# A nanobody against an Enterobacterales adhesin

The site on this Enterobacterales adhesin poses a problem of mixed chemistry. Aromatic and aliphatic side chains lie among amides and charges, so a binder must cover greasy surface without stranding polar groups stripped of water.

Target sequence: MLAGIILPGKKVPNVSTGIISESVAFSTKQLDKKFKHAADFDVTTTRKNGDTIAEYQTAIKSHLDNKTTYEHGTYLLVPESKVFFNPQTNNVVVVDKSGNFVSGWKLDPQTKQYENFINNGTLR

Starting nanobody: EVQLVESGGGLVQPGGSLRLSCAASGRTSDIGIMAWFRQAPGQEREFVAGILVKKDVTLYADSVRGRFTNSRDNSKNTLYLQMNSLRAEDTAVYYCAALGNGAPGFRLRSKYYDYWGQGTLVTVSS

Structure prediction before any mutation:
């Protein structure tokens, strides 16, 4: 159980494994809504069904649990959100203040928005 | 107060390799970020690679990703930049830079860094 990451309605300390994805809640509805970004996480099929939604969720979990992924900044459109950035892939995953998966995508390092996110922690 | 000294520059053919070193001394416990910048004639200093010291996480500029590798020797307070598959456009003076513990993450512009070395010249030419 991660001391600094608490799921909504959860009270229990745990044996911390450092696994970020275990503190993030995924809804099938949100994964479905955001499946348009799945290719950024190497889920290349456009076919959307229970299996490919599960594949997308697994890819997001892999991003969150990658050793080089770290928490950086906030997504402007979701107050108090957390952004988990991987500097090797330039992917971000956004989690709201209640611990729910919101979205994820690949940032373009040649944009002003990328520079502002890296320097200031403000994701748009 | 932190001092940074770069070494390892030189002349190399395209496709070759060099390893740069940046030795840090002084109040090195105050360093939160170390980075490499480079400057070609007539250009501004350009971010190459940075490391978050405590997290041990590196960010690379897109132009060097896959070719350059940061590493650090904690016992010697030394940052290394292994540069492979060098190209003519990598020719520049390479600078080591550092920023204190108060910074929450990487900084991509030279103006944010408090400490600088004097640079080491890398020339990639036939």
């Amino acid at each position: 159980m991660l001391a600094g990451i608490i799921l909504p309605g959860k009270k229990v300390p745990n044996v911390s494994t450092g696994i970020i994805s275990e503190s993030v809640a995924f809804s099938t509805k949100q994964l479905d809504k955001k499946f348009k970004h799945a290719a950024d996480f190497d889920v290349t099929t456009t076919r959307k069904n229970g299996d490919t939604i599960a594949e997308y969720q697994t890819a997001i979990k892999s991003h969150l649990d990658n050793k080089t992924t770290y928490e950086h900044g906030t997504y402007l459109l979701v107050p108090e959100s957390k952004v988990f950035f991987n500097p090797q892939t330039n992917n971000v995953v956004v989690v709201d203040k209640s611990g729910n998966f919101v979205s994820g995508w690949k940032l373009d390092p040649q944009t002003k928005q990328y520079e502002n996110f890296i320097n200031n922690g403000t994701l748009r | 107060e932190v001092q940074l000294v770069e070494s390892g520059g030189g002349l190399v053919q395209p496709g070759g390799s060099l390893r740069l070193s940046c030795a840090a001394s002084g109040r090195t416990s105050d360093i939160g970020i170390m980075a490499w910048f480079r400057q070609a004639p007539g250009q501004e200093r350009e971010f190459v690679a940075g490391i978050l010291v405590k997290k041990d996480v590196t960010l690379y500029a897109d132009s060097v990703r896959g070719r350059f590798t940061n590493s650090r020797d904690n016992s010697k307070n030394t940052l290394y930049l292994q540069m492979n598959s060098l190209r003519a456009e990598d020719t520049a003076v390479y600078y080591c830079a550092a920023l204190g513990n108060g910074a929450p993450g990487f900084r991509l512009r030279s103006k944010y860094y408090d400490y600088w070395g004097q640079g080491t010249l890398v020339t990639v030419s036939s």

All structures and binding effects here are predictions, and none was measured. Numbering runs sequentially along each chain, not by an antibody scheme. Mutations are always in the nanobody and are made on the running best, initially the starting design.

## CDR3 and the target's helical face

The predicted outcome of Gly105 to Lys, Phe106 to Leu and Tyr112 to Ser is a large loss of binding. The mutant has no reliable placement. Phe106 normally rests on target Tyr70 and Tyr112 on target Asn119, while Gly105 grazes target His72. Removing both rings may cost packing surface.

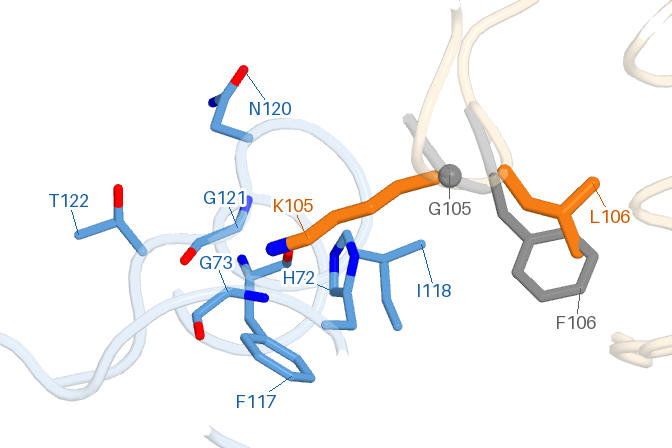
Phe106 to Leu and Gly105 to Lys overlaid on the earlier pose near target His72 and Ile118, with old side chains gray, new ones orange and target residues blue. Dashes in these pictures mark polar contacts in a single prediction; the text follows the consensus of the predictions, so the two can differ.

Owing to Leu52 to Arg and Arg107 to His, the modelled complex weakens greatly, with no dependable pose. Arginine puts charge where leucine meets target Tyr70, and the shorter histidine may miss Arg107's hydrogen bond to the backbone of target Asn119.

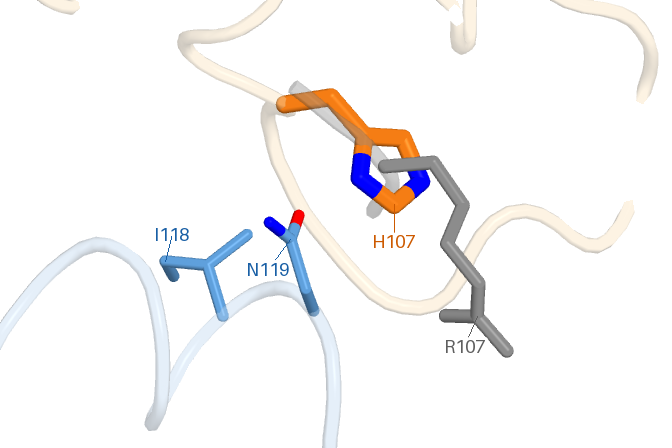
Arg107 to His beside target Ile118 and Asn119.

Leu52 to Ile, Phe106 to His and Leu108 to Asn likely make a far looser binder. Its position is uncertain. The first two mutations alter the cover over target Tyr70, and the third makes polar a side chain that packs against target Tyr114, Glu115 and Ile118.

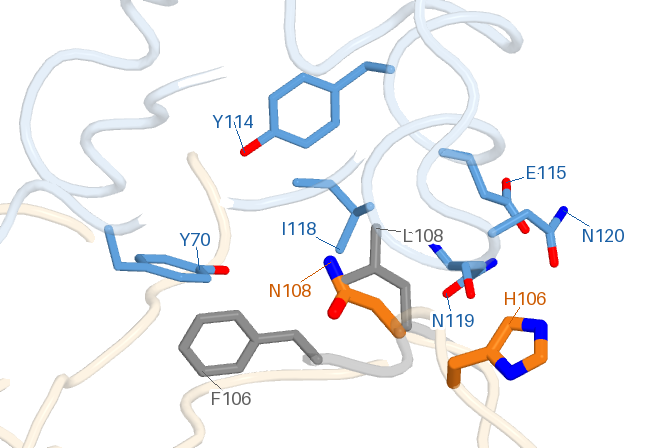
Phe106 to His and Leu108 to Asn on the earlier pose, near target Tyr70, Tyr114 and Ile118.

With Asn101 to Glu and Leu108 to Lys, predicted binding worsens sharply, and no convincing complex forms. Asn101 has no lasting target contact, so suspicion falls on lysine, whose charge would be costly to bury in Leu108's largely nonpolar niche.

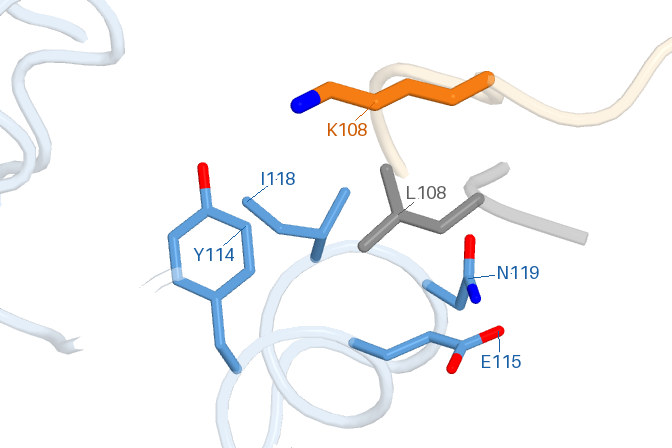
Leu108 to Lys among target Tyr114, Glu115 and Ile118.

## CDR2 and CDR3 across the site

The mutant combining Leu59 to Ala and Arg109 to Lys is expected to lose affinity. Leu59 lies against target Phe85, Pro87 and Ile118, and Arg109 forms a salt bridge with target Glu115. The nanobody now docks differently, and neither replacement holds a contact, although lysine keeps the charge.

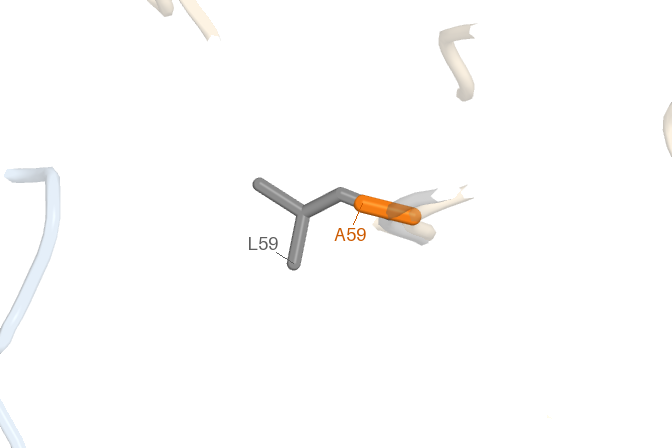
Leu59 to Ala, with the old binder laid onto the new pose and no target residue close enough to draw.

My read on Thr58 to Tyr, Leu59 to Val and Arg107 to Gly is probably a large loss in affinity. No trustworthy pose emerges. Tyrosine adds bulk where threonine only brushes target Pro87, valine shortens Leu59's reach, and glycine removes the side chain that bonds to target Asn119.

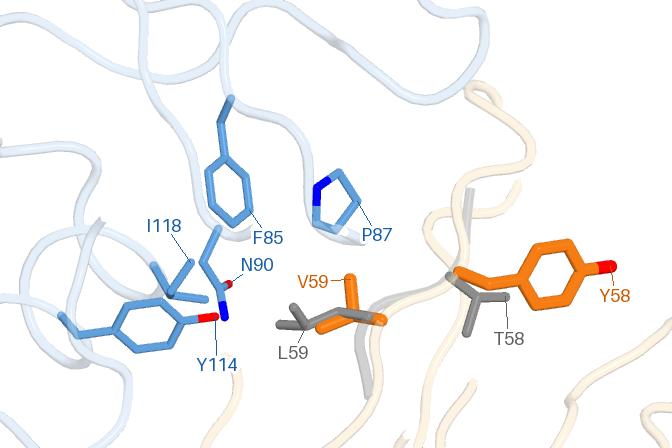
Leu59 to Val and Thr58 to Tyr on the earlier pose, near target Phe85, Pro87 and Ile118.

The computed outcome of Ile33 to Thr, Gly100 to Leu and Leu108 to Ile is essentially no change. Positions 33 and 100 make no steady contact before or after. Ile108 keeps its packing on target Glu115 and backbone hydrogen bond to target Asn119, but leaves target Tyr114 and Ile118, and Arg107's hydrogen bond disappears. The contacts do not explain why this costs so little. The starting design remains the running best.

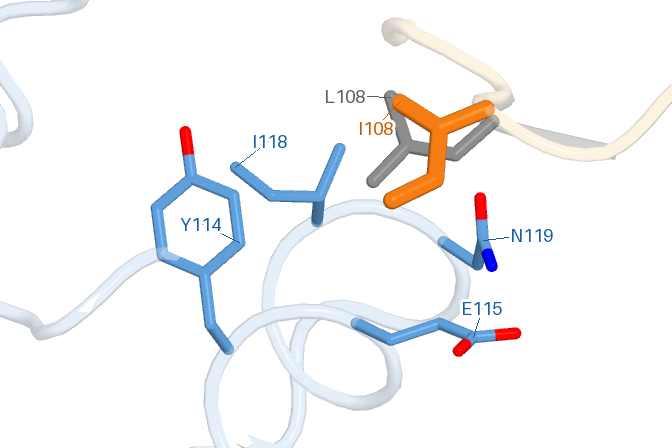
Leu108 to Ile beside target Tyr114, Glu115, Ile118 and Asn119.

Owing to Gly105 to Ser, Phe106 to Leu and Tyr112 to Phe, the predicted complex weakens severely and lacks a clear pose. This revisits the first mutant's positions more gently, keeping a ring at the position facing target Asn119. Both mutants lose Gly105's flexibility and Phe106's ring against target Tyr70, and either could matter.

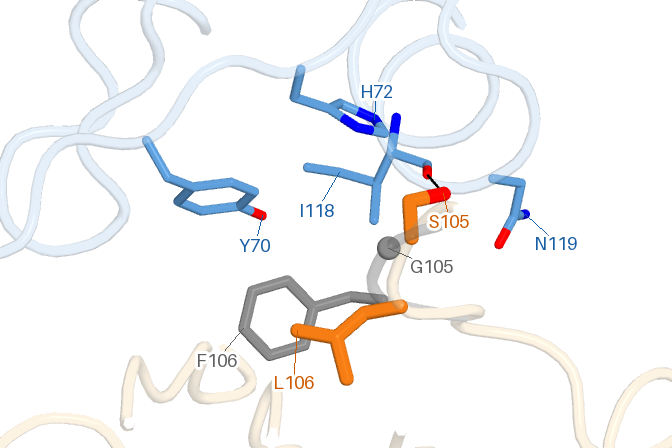
Phe106 to Leu and Gly105 to Ser near target Tyr70 and His72.

Val57 to Ala, Arg109 to Ile and Tyr112 to Gln likely give a looser binder. Ala57 trades target Tyr70 and Pro87 for Thr68. Ile109 meets target Asn119 but cannot form the salt bridge, and Gln112 only skims that asparagine. Nanobody Leu59 and Arg65 also lose contacts, which new ones from Asp62 and Leu108 apparently cannot offset.

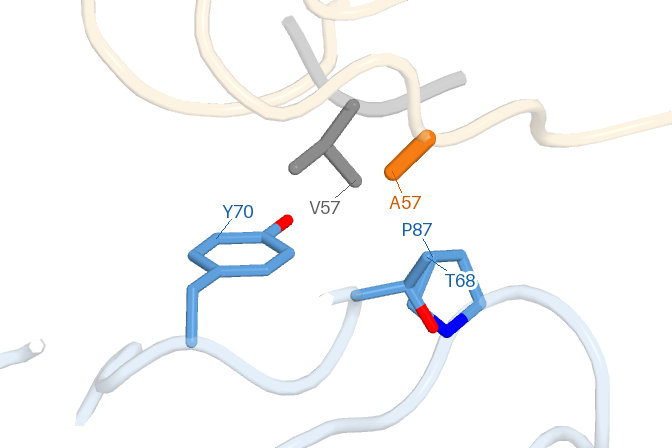
Val57 to Ala near target Thr68, Tyr70 and Pro87.

With Lys55 to Gly and Leu59 to Ser, modelled binding falls steeply, leaving the placement unresolved. Lys55 lies along target Tyr70, and Leu59 covers the patch around target Pro87. Both replacements plausibly strip away useful hydrocarbon surface.

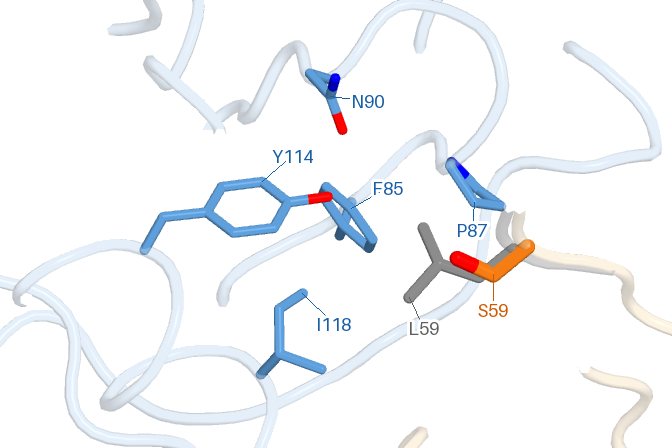
Leu59 to Ser on the earlier pose, near target Phe85, Pro87 and Ile118.

The mutant with Val57 to Ile and Thr58 to Asn is expected to gain affinity. Isoleucine keeps valine's contacts with target Tyr70 and Pro87 and adds Thr68, while Asn58, like threonine, only brushes the proline. Leu59 gives up target Phe85 and Ile118. Isoleucine's extra carbon is a plausible cause, though it is not tested alone. Both mutations enter the running best.

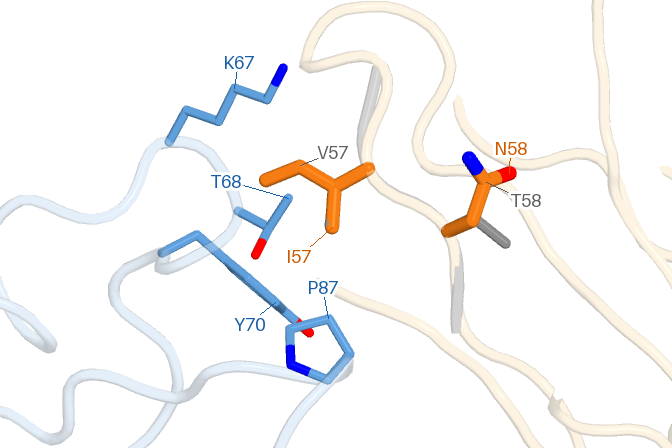
Val57 to Ile and Thr58 to Asn beside target Thr68, Tyr70 and Pro87.

## The loops around target Tyr70 and Asn119

My read on Phe106 to Ile and Arg107 to Lys is probably a steep drop in affinity. The pose shifts: Ile106 leaves target Tyr70 and makes a backbone hydrogen bond to target Tyr114, while Lys107 only grazes target Ile118 and Asn119. Nanobody Leu52 and Ile57 also leave Tyr70, and Leu59 leaves target Pro87. New packing by nanobody Pro104 and Leu108 seems poor compensation.

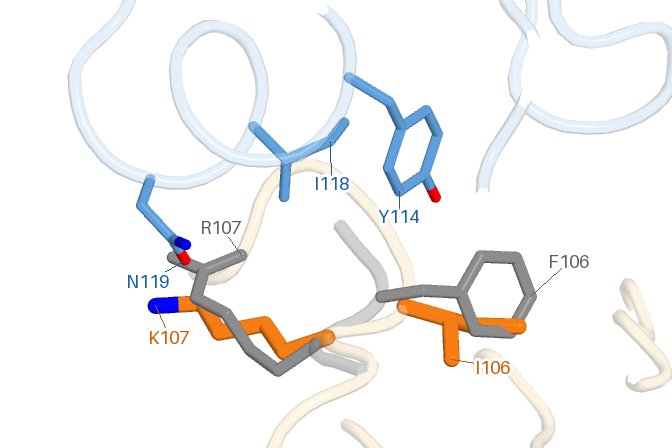
Arg107 to Lys and Phe106 to Ile, with the old binder laid onto the new pose near target Tyr114, Ile118 and Asn119.

The predicted outcome of Arg107 to Asp and Arg109 to Tyr is a large loss. No credible pose remains. Tyrosine removes a positive charge near target Lys112 but forfeits the salt bridge to target Glu115, and aspartate cannot donate Arg107's hydrogen bond.

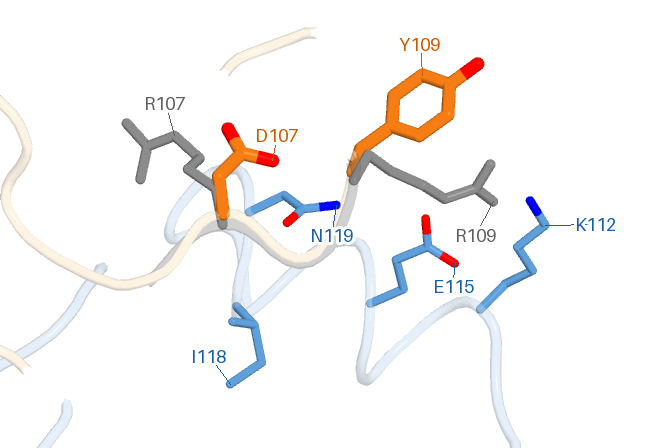
Arg109 to Tyr and Arg107 to Asp on the earlier pose, near target Lys112, Glu115 and Asn119.

Owing to Asn58 to Met, Leu59 to Ile and Leu108 to Ile, the computed complex weakens drastically, with no settled geometry. Ile108 was tolerated earlier in different company. That points toward the mutations beside target Pro87, or toward the combination.

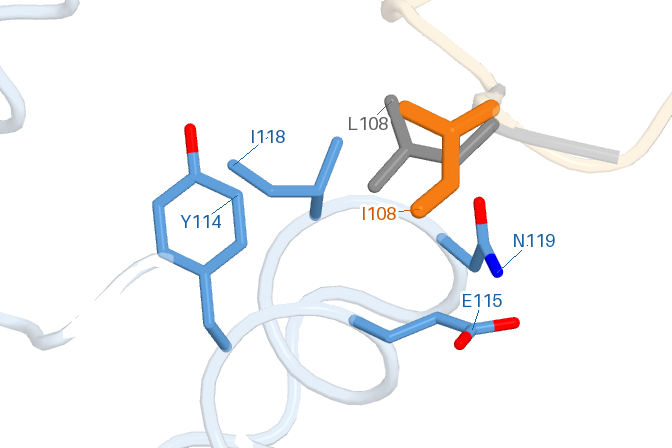
Leu108 to Ile on the earlier pose, near target Tyr114, Glu115 and Ile118.

Leu108 to Gln and Arg109 to Leu likely make a much looser binder, which cannot be placed reliably. Glutamine brings an amide to the greasy surface of target Tyr114 and Ile118, while leucine leaves target Glu115 without its charged partner.

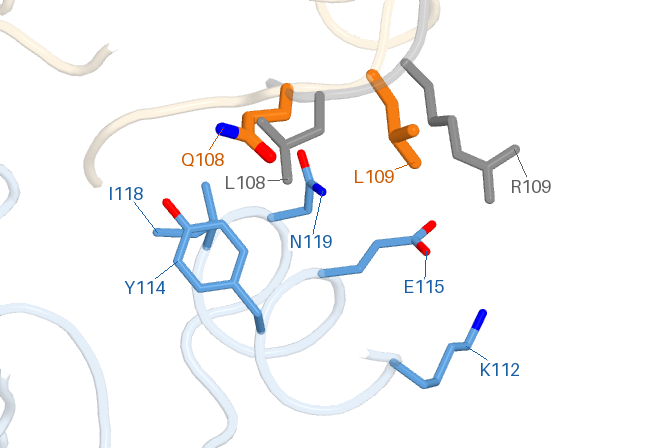
Leu108 to Gln and Arg109 to Leu near target Tyr114, Glu115 and Ile118.

With Leu52 to Val, Gly105 to Pro and Arg107 to Asp, predicted binding worsens markedly, and the docking is uncertain. Valine may fall short of target Tyr70, proline restricts the loop, and aspartate is a poor partner for the backbone carbonyl of target Asn119.

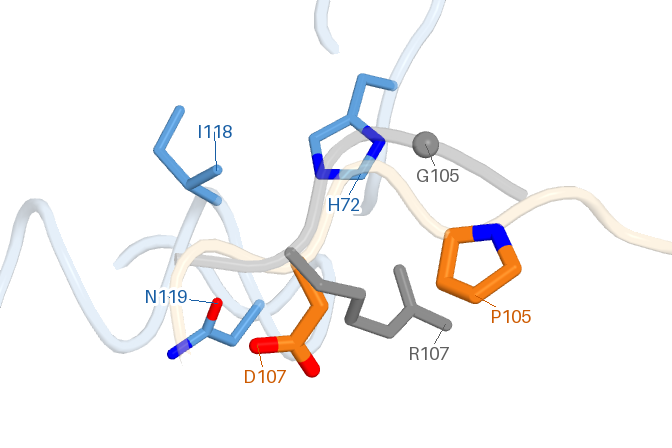
Arg107 to Asp and Gly105 to Pro on the earlier pose, near target His72 and Asn119.

The mutant carrying Asp30 to Ser, Ile33 to Val and Arg107 to Lys is expected to gain affinity. Lys107 preserves arginine's packing on target Asn119 and the hydrogen bond to its backbone. Neither CDR1 position holds a contact before or after, so contacts leave the gain unexplained. Lysine's fit here suggests that Ile106 drove the earlier loss. All three mutations join the running best.

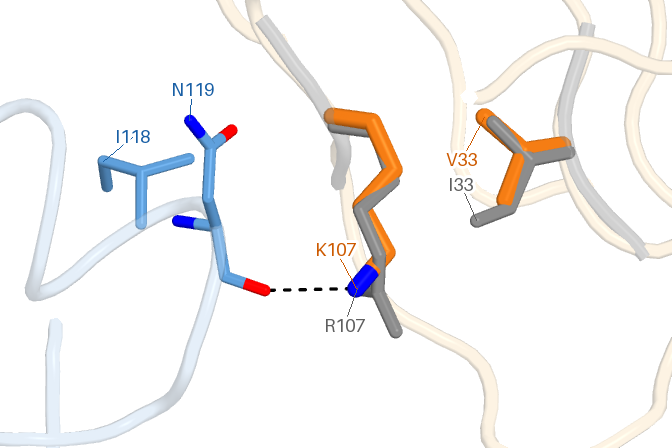
Arg107 to Lys and Ile33 to Val, with target Ile118 and Asn119.

My read on Leu59 to Arg, Phe106 to Val and Leu108 to Tyr is probably a major loss in affinity. No clear binding mode appears. Arginine brings charge to target Pro87, valine removes the ring beside target Tyr70, and tyrosine may crowd target Tyr114 and Ile118.

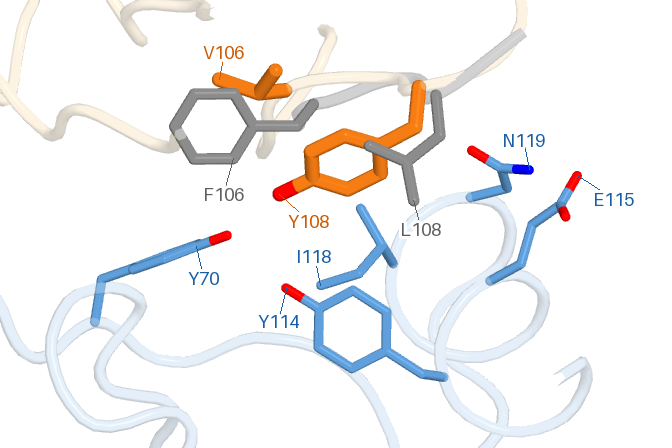
Leu108 to Tyr and Phe106 to Val on the earlier pose, near target Tyr70, Tyr114 and Ile118.

## The interface as a whole

The best design carries Asp30 to Ser, Ile33 to Val, Val57 to Ile, Thr58 to Asn and Arg107 to Lys. It is predicted to bind far better than the start, with a confidently modelled interface.

Final nanobody: EVQLVESGGGLVQPGGSLRLSCAASGRTSSIGVMAWFRQAPGQEREFVAGILVKKDINLYADSVRGRFTNSRDNSKNTLYLQMNSLRAEDTAVYYCAALGNGAPGFKLRSKYYDYWGQGTLVTVSS

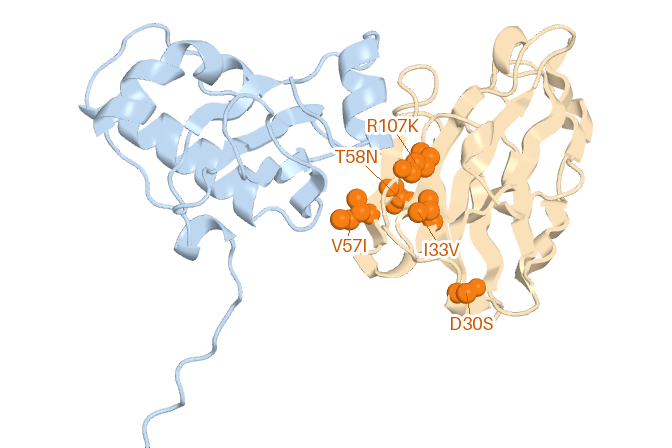
The final complex, with the target pale blue, the binder pale orange and side chains that differ from the start as orange spheres.

The predictions favor surrounding target Tyr70 with nanobody Leu52, Lys55, Ile57 and an aromatic Phe106, with Ile57 and Leu59 covering target Pro87. On the helical face, they favor an aliphatic residue at nanobody position 108, arginine at 109 for target Glu115, and a long hydrogen-bond donor at 107 beside Tyr112 for target Asn119. Framework Asp62 and Arg65 add hydrogen bonds to target Gln110 and the backbone of target Pro87 and Gln88.

The predictions disfavor replacing the nanobody's Gly105, Leu59 or Arg109, removing Phe106's phenyl ring, or making position 108 polar or 107 acidic. Because every mutant combines mutations, each of these preferences is an inference.